# Substitutions in a minibinder against a ribonuclease P protein

The target is the protein component of ribonuclease P from Fusobacteriales, part of the enzyme that trims the 5′ leader from precursor tRNA. The site spans a β-sheet face and neighbouring loops, where hydrophobic side chains are bordered by lysines and polar residues.

Target sequence: MNTLKKNGEFQNIYNLGNKYFGNYSLIFFNKNKLEYSRFGFIASKKVGKAFCRNRIKRLFREYIRLNINKINDNYDIIIVAKKKFGENIEDLKYKDIEKDLNRVFKNSKII

Starting binder, 63 residues: QEMTIEEIREELEKIAENFGDPNHKEPDKLRLPDGSIVSFSLRSEEELEAFLDVLIEFFGIKQ

Predicted complex (target, then binder):
């Protein structure tokens, strides 16, 4: 999946004022003026080692893949893992992350 | 002449003194080394840390 880090694609994300927290993640989001939504996924080093961070990002990508057709407009969305995600990585499965992100996306009115 | 992530953190911590201030109505702005401007609103240390992660990953800020 392409990230939000290239060229002029970050113009809409330059307004990072819209946020919503879940238990394991938070999002920064804005409606964009494109014909499609764009997604960024962050698991920084404070969350865990490379294996943990890669698994977190795969879980985020899987959520978007399965739920993108529920997104009600075109958004730029950055999903950031909280430290709690890394601390609990061995106990967390996709369904736990889906439940958390469903709540975040619904309360943000993205879905 | 590039700002480091620590210099950006120090600037943001000055803004953090206004966390939760109901009279602070304008979004804050940060000028990045490439000249671009990011507007933002931070209400907690946790939001600050996540915002710094975004700057590092997507805006090329070096440590």

All structures and binding outcomes here come from computation, not measurement. Initially, binder helix 2 lies across the sheet, while Ser39 in binder strand 2 forms backbone hydrogen bonds with target Tyr14 and Leu16. Each step modifies the parent, the best binder so far, and is compared with it.

## 1. p.Glu57Lys and p.Phe58Glu

Together, p.Glu57Lys and p.Phe58Glu in helix 2 are predicted to diminish binding sharply. In the parent, Glu57 rests against target Ile42, and Phe58 sits among target Leu4, Lys5, Phe10, Gly40, Ile42 and Ile78. The variant cannot be placed reliably and is dropped. Burying a carboxylate could be costly, as could bringing lysine to a basic surface.

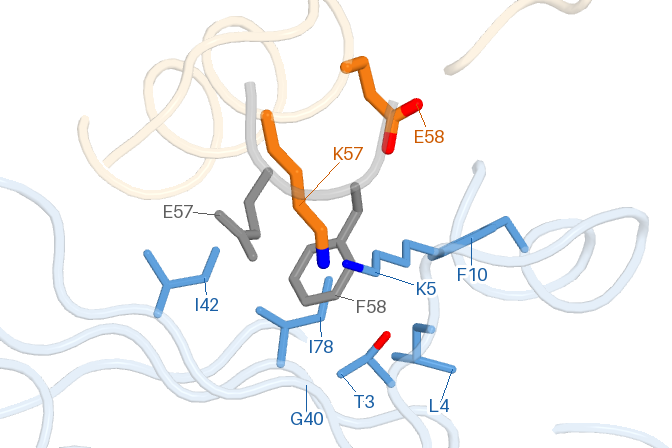
Substitutions p.Phe58Glu and p.Glu57Lys are overlaid on the parent's pose, with old side chains gray, new ones orange and target residues, including Phe10, Ile42 and Ile78, blue. Dashes in these pictures mark polar contacts in a single prediction; the text follows the consensus of the predictions, so the two can differ.

## 2. p.Glu46Trp and p.Glu49Trp

Introducing p.Glu46Trp and p.Glu49Trp into helix 2 greatly diminishes predicted binding. Binder Glu46 touches target Phe21 and pairs with target Lys82, while binder Glu49 pairs with target Lys46. Tryptophan can form neither salt bridge, which may explain why no dependable pose emerges. The parent is retained.

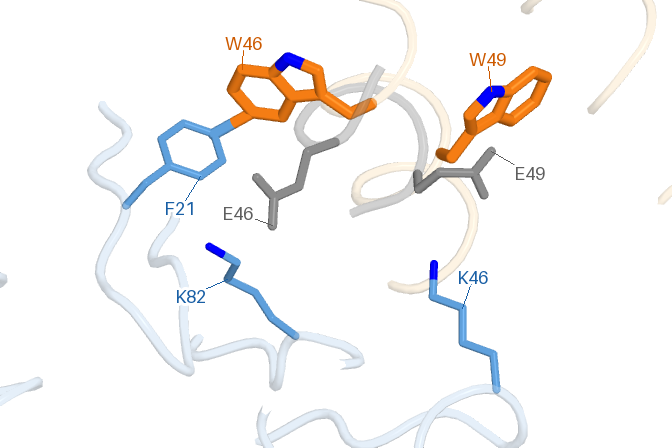
Substitutions p.Glu46Trp and p.Glu49Trp appear with target Phe21, Lys46 and Lys82.

## 3. p.Val38Tyr and p.Asp53Trp

The combination of p.Val38Tyr in strand 2 and p.Asp53Trp in helix 2 is predicted to diminish binding severely and is discarded. The parent's Val38 contacts target Leu16, and its Asp53 hydrogen-bonds to target Ser44 and forms a salt bridge with target Lys46. The variant's placement is uncertain; crowding and lost polar contacts are both plausible causes.

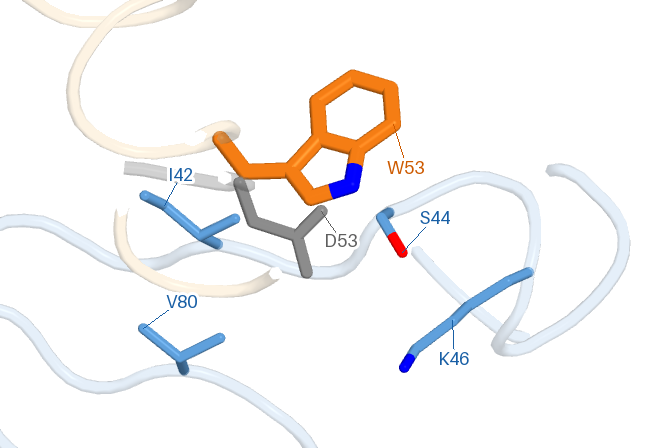
Substitution p.Asp53Trp is shown with target Ile42, Ser44, Lys46 and Val80.

## 4. p.Val54Ser

On its own, p.Val54Ser is predicted to diminish binding. Val54 projects from binder helix 2 onto target Phe28, Ile42 and Ile78. Small, polar serine probably covers this hydrophobic patch poorly, although there is no trustworthy pose to inspect. Valine stays.

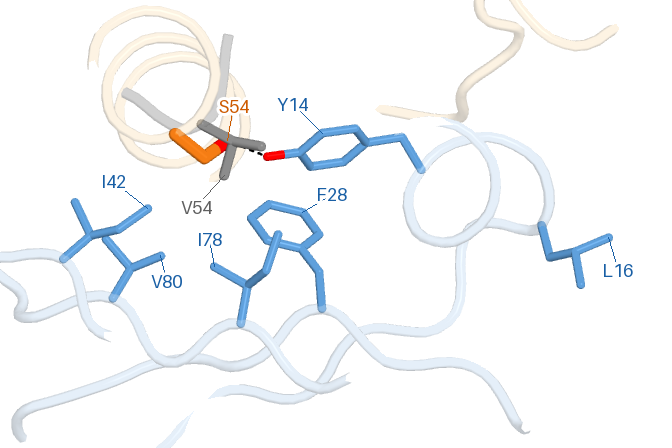
Target residues around p.Val54Ser include Phe28, Ile42 and Ile78.

## 5. p.Phe58Val

Predicted binding diminishes with p.Phe58Val, so the parent stands. Valine touches target Asn7 and Phe10 but no longer reaches target Leu4, Ile42 or Ile78. The binder shifts: its Ser36 gains a hydrogen bond to target Gln11, while its Ser39 loses the backbone pairing and its Val38 leaves target Leu16. Valine may be too short to anchor this end of the helix.

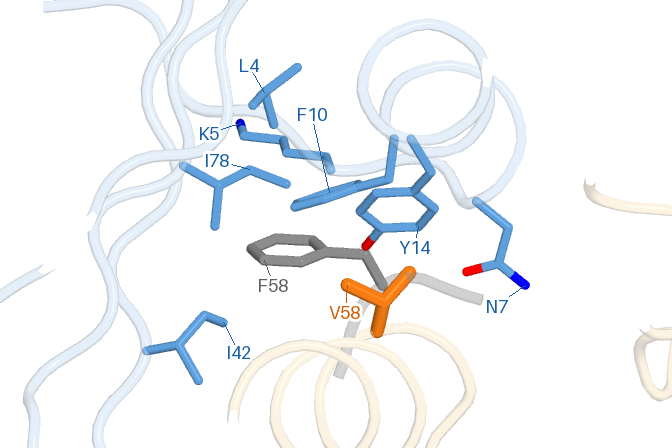
Substitution p.Phe58Val appears with target Leu4, Asn7, Phe10, Ile42 and Ile78.

## 6. p.Phe40Tyr and p.Phe58Leu

The pair p.Phe40Tyr and p.Phe58Leu is predicted to boost binding, and both are carried forward. In a binder loop, Tyr40 only grazes target Leu16, much as phenylalanine does. Of the former ring's partners, binder Leu58 keeps just target Ile78, but binder Ser36, Val38 and Ser39 gain packing against target Asn12, Tyr14 and Asn15, respectively. Strand 2 may therefore settle more closely, though this step cannot apportion the credit.

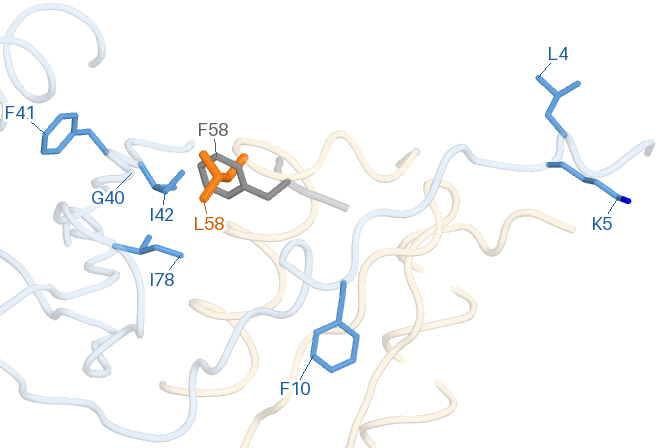
Substitution p.Phe58Leu is drawn with target Leu4, Phe10, Ile42 and Ile78.

## 7. p.Glu49Arg and p.Ala50Glu

With p.Glu49Arg and p.Ala50Glu in helix 2, binding is predicted to diminish steeply. The parent's Ala50 fits against target Leu26 and Phe28, and its Glu49 lightly brushes target Lys46. Glutamate would put bulk and charge on a hydrophobic surface, while arginine could repel the lysine. The variant has no reliable pose and is set aside.

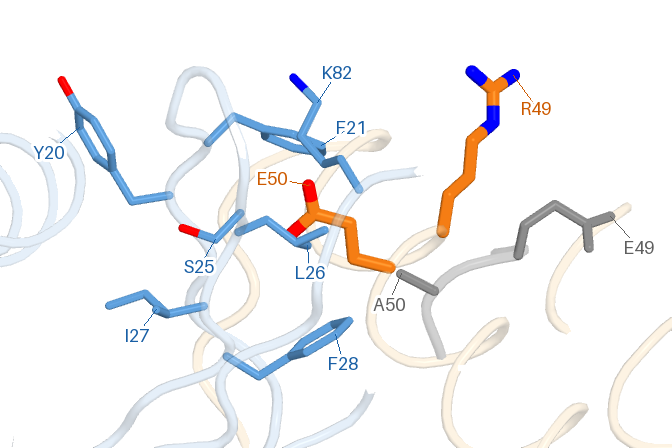
Substitutions p.Ala50Glu and p.Glu49Arg are overlaid on the parent's pose near target Phe21, Leu26 and Phe28.

## 8. p.Ser36Arg

In strand 2, p.Ser36Arg is predicted to boost binding and defines the new parent. Serine contacts target Asn12 and Tyr14; the longer arginine instead hydrogen-bonds to target Asn7. Binder Leu58 gains a backbone hydrogen bond with that same asparagine, and binder Ser39 bonds to target Asn15. These polar links appear to outweigh some lost packing, including that of binder Val38 against target Tyr14.

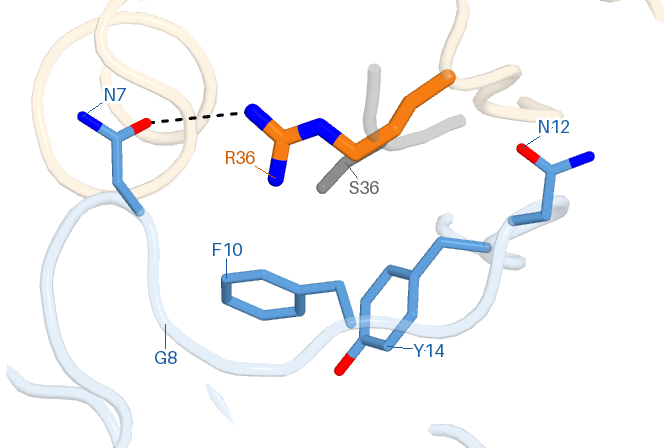
Substitution p.Ser36Arg is shown with target Asn7, Asn12 and Tyr14.

## 9. p.Glu11Arg

The charge reversal p.Glu11Arg leaves predicted binding essentially unchanged and is not kept. Neither side chain at this helix 1 position makes a persistent target contact, consistent with the neutral result.

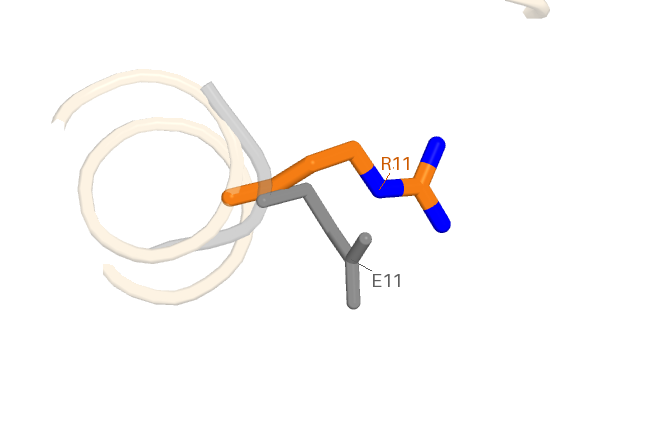
Substitution p.Glu11Arg has no target residue near enough to draw.

## 10. p.Ala50Asp and p.Leu58Val

Combining p.Ala50Asp with p.Leu58Val is predicted to diminish binding strongly, and neither is retained. Binder residue 50 keeps target Leu26 but exchanges target Phe28 for Phe21. Binder residue 58 gives up target Leu4, Ile42, Ile78 and the Asn7 backbone bond, touching target Phe10 and Gln11 instead. Binder Glu46 and Glu47 also lose packing, suggesting that the added charge, the shorter side chain or both unseat helix 2.

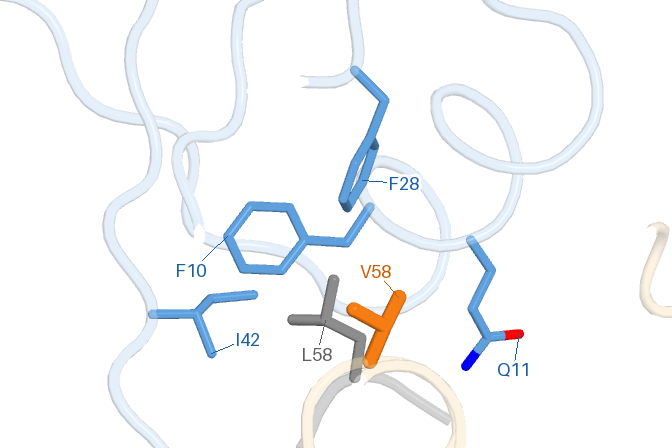
Substitution p.Leu58Val is shown with the parent overlaid on the new pose, beside target Phe10, Gln11, Phe28 and Ile42.

## 11. p.Glu46Gln and p.Glu47Ile

Early in helix 2, p.Glu46Gln and p.Glu47Ile greatly diminish modelled binding. Both parent glutamates touch target Phe21, and binder Glu47 also forms a salt bridge with target Lys19. Neutralizing them probably removes attraction to the site's basic rim, though the variant's position is unresolved. The parent remains.

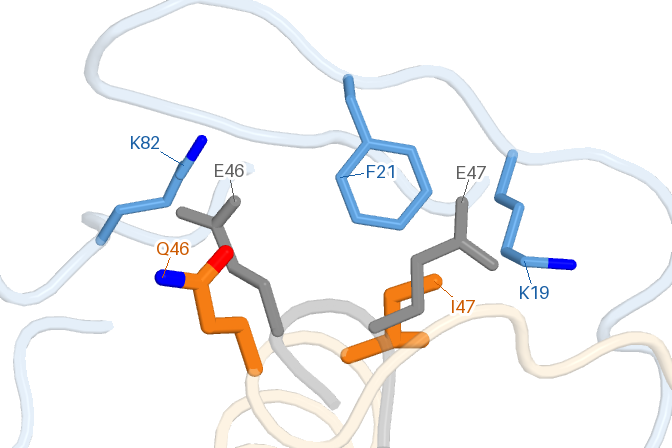
Substitutions p.Glu47Ile and p.Glu46Gln appear with target Lys19, Phe21 and Lys82.

## 12. p.Glu46Arg and p.Asp53Tyr

Substitutions p.Glu46Arg and p.Asp53Tyr are predicted to diminish binding sharply and are dropped. No convincing complex results. Tyrosine cannot reproduce the salt bridge from binder Asp53 to target Lys46 and may disturb the bond to target Ser44. Arginine, replacing a glutamate that lies against target Phe21, would bring positive charge near target Lys82.

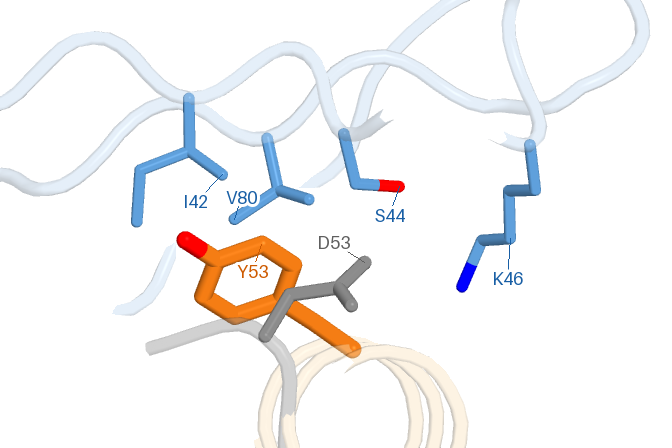
Substitution p.Asp53Tyr is overlaid on the parent's pose beside target Ile42, Ser44, Lys46 and Val80.

## 13. p.Ala50Thr and p.Glu57Gln

Binding is predicted to diminish with p.Ala50Thr and p.Glu57Gln, leaving the parent in place. Binder Thr50 still meets target Leu26 and Phe28, and binder Gln57 still meets target Ile42, so the contacts do not explain the loss. Extra bulk at the first position or lost charge at the second might contribute.

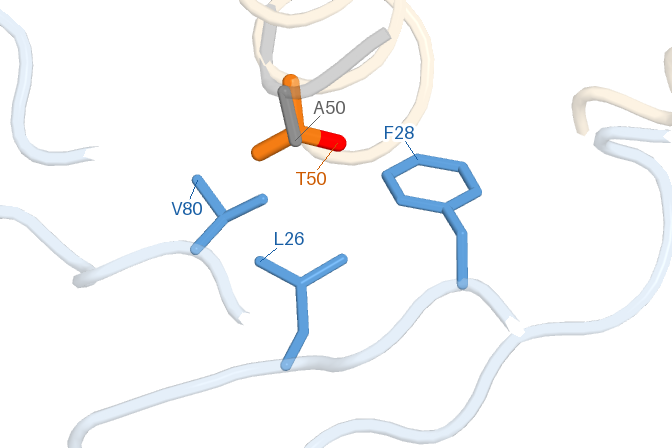
Substitution p.Ala50Thr is drawn with target Leu26, Phe28 and Val80.

## 14. p.Ile15Tyr and p.Ala16Leu

In helix 1, p.Ile15Tyr and p.Ala16Leu are predicted to boost binding, and both enter the parent. Neither position consistently touches the target before or after, although binder Ala50 gains contact with target Val80. The larger side chains may alter the binder's internal packing and thereby the seating of helix 2, but direct contacts offer no explanation.

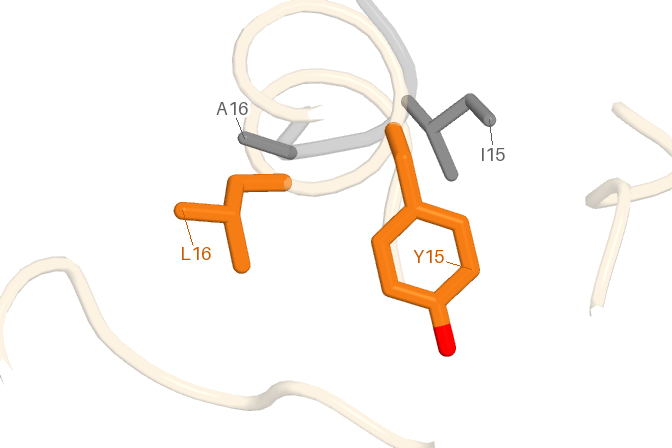
Substitutions p.Ile15Tyr and p.Ala16Leu are shown with no target residue in drawing range.

## 15. p.Lys29Arg

Predicted binding holds about steady with p.Lys29Arg in strand 1. Lysine has no lasting target contact, and arginine, which preserves the charge, merely skims target Ile13. The substitution is not adopted.

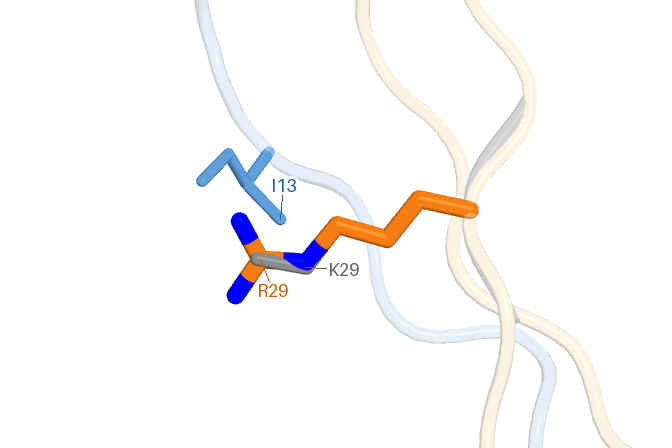
Substitution p.Lys29Arg appears beside target Ile13.

## 16. p.Glu57Asp and p.Gly60Gln

Together, p.Glu57Asp and p.Gly60Gln make little difference to predicted binding, and the parent is kept. Binder Asp57 retains target Ile42 and adds a salt bridge to target Lys6. Gln60, in the binder's terminal loop, rests against target Lys6 and Asn7, and binder Leu58 gains target Phe10. The cost of desolvating and ordering polar groups may offset these additions.

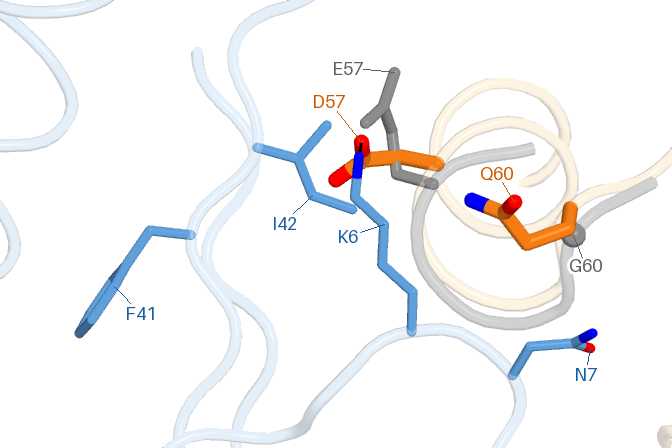
Substitutions p.Glu57Asp and p.Gly60Gln are shown with target Lys6, Asn7, Phe41 and Ile42.

## 17. p.Gly35His and p.Leu58Trp

The pair p.Gly35His and p.Leu58Trp is predicted to diminish binding and is discarded. In strand 2, histidine loses glycine's faint contact with target Asn12. Tryptophan reaches target Gly40 and Ile78 but forfeits target Leu4, Ile42 and the Asn7 backbone bond. Binder Ala50 and Phe59 also part from target Val80 and Phe10, respectively, suggesting that the large ring may displace the helix.

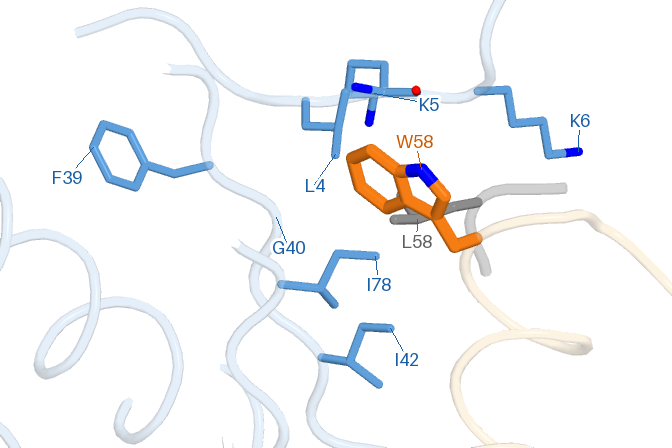
Substitution p.Leu58Trp is drawn with target Leu4, Gly40, Ile42 and Ile78.

## 18. p.Leu58Phe

The reversion p.Leu58Phe is predicted to diminish binding, so leucine stays. Phenylalanine keeps leucine's partners and adds target Phe10 and Gly40, so lost contacts cannot account for the result. This isolated comparison favors leucine in the current background, perhaps because it fits with less strain than a rigid ring.

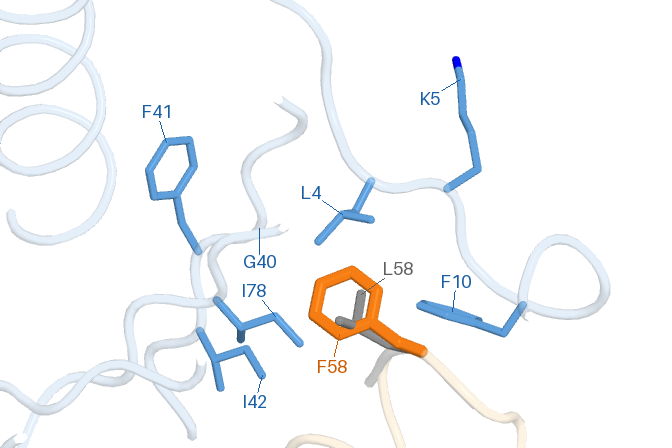
Substitution p.Leu58Phe appears with target Leu4, Phe10, Gly40, Ile42 and Ile78.

## 19. p.Glu46Tyr and p.Gly60Glu

Introducing p.Glu46Tyr and p.Gly60Glu diminishes predicted binding, and neither is kept. Tyrosine retains target Phe21 and adds packing against target Lys82, while binder Glu60 only grazes target Asn7. Binder Leu58 gains target Phe10 but loses its backbone bond to target Asn7. Removing an acid near the lysines, or a flexible glycine after the helix, could be responsible.

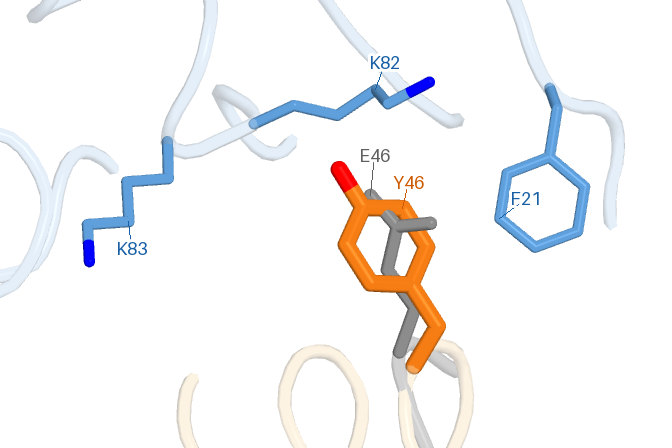
Substitution p.Glu46Tyr is shown with target Phe21, Lys82 and Lys83.

## The resulting design

The best design overall comes from step 14 and carries p.Ile15Tyr, p.Ala16Leu, p.Ser36Arg, p.Phe40Tyr and p.Phe58Leu. Collectively, these are predicted to boost binding greatly over the start, with a confidently modelled interface.

Final sequence: QEMTIEEIREELEKYLENFGDPNHKEPDKLRLPDGRIVSYSLRSEEELEAFLDVLIELFGIKQ

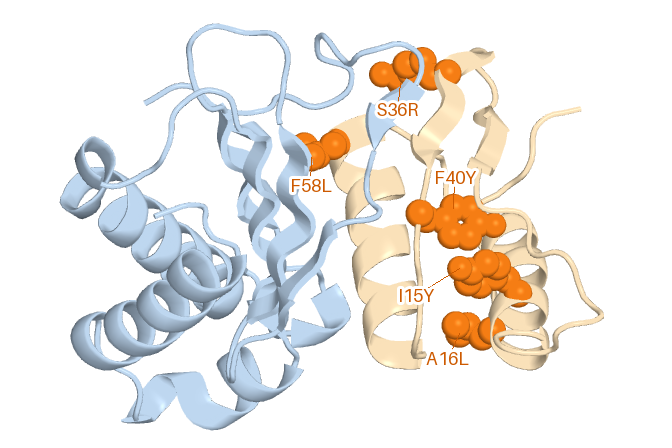
The final complex shows the target in pale blue and the binder in pale orange, with side chains that differ from the start as orange spheres.

## What the predictions favor

The predictions favor a helix whose hydrophobic face matches the target's sheet in size. Binder Ala50 offers a small side chain to target Phe28 and Val80, and binder Val54 covers target Phe28, Ile42 and Ile78. At binder position 58, leucine suits target Leu4, Ile42 and Ile78: single substitutions place it above phenylalanine, and phenylalanine above valine. Binder Phe51 and Phe59 extend this face but are untested.

Alongside the helix, binder Ile37 and Ser39 pair through their backbones with target Asn12, Tyr14 and Leu16, and a long hydrogen-bond donor at binder position 36 reaches target Asn7. Acidic side chains complement the rim, with binder Glu47 facing target Lys19, and binder Glu49 and Asp53 facing target Lys46. Every variant replacing one of these acids or binder Glu46 has weaker predicted binding, as does every variant enlarging Ala50, although all involve paired substitutions.

The predictions thus argue against polar or charged groups on the hydrophobic face, loss of the rim acids, and side chains too short or too bulky at position 58. They favor a close fit that preserves the strand pairing over simply adding contacts.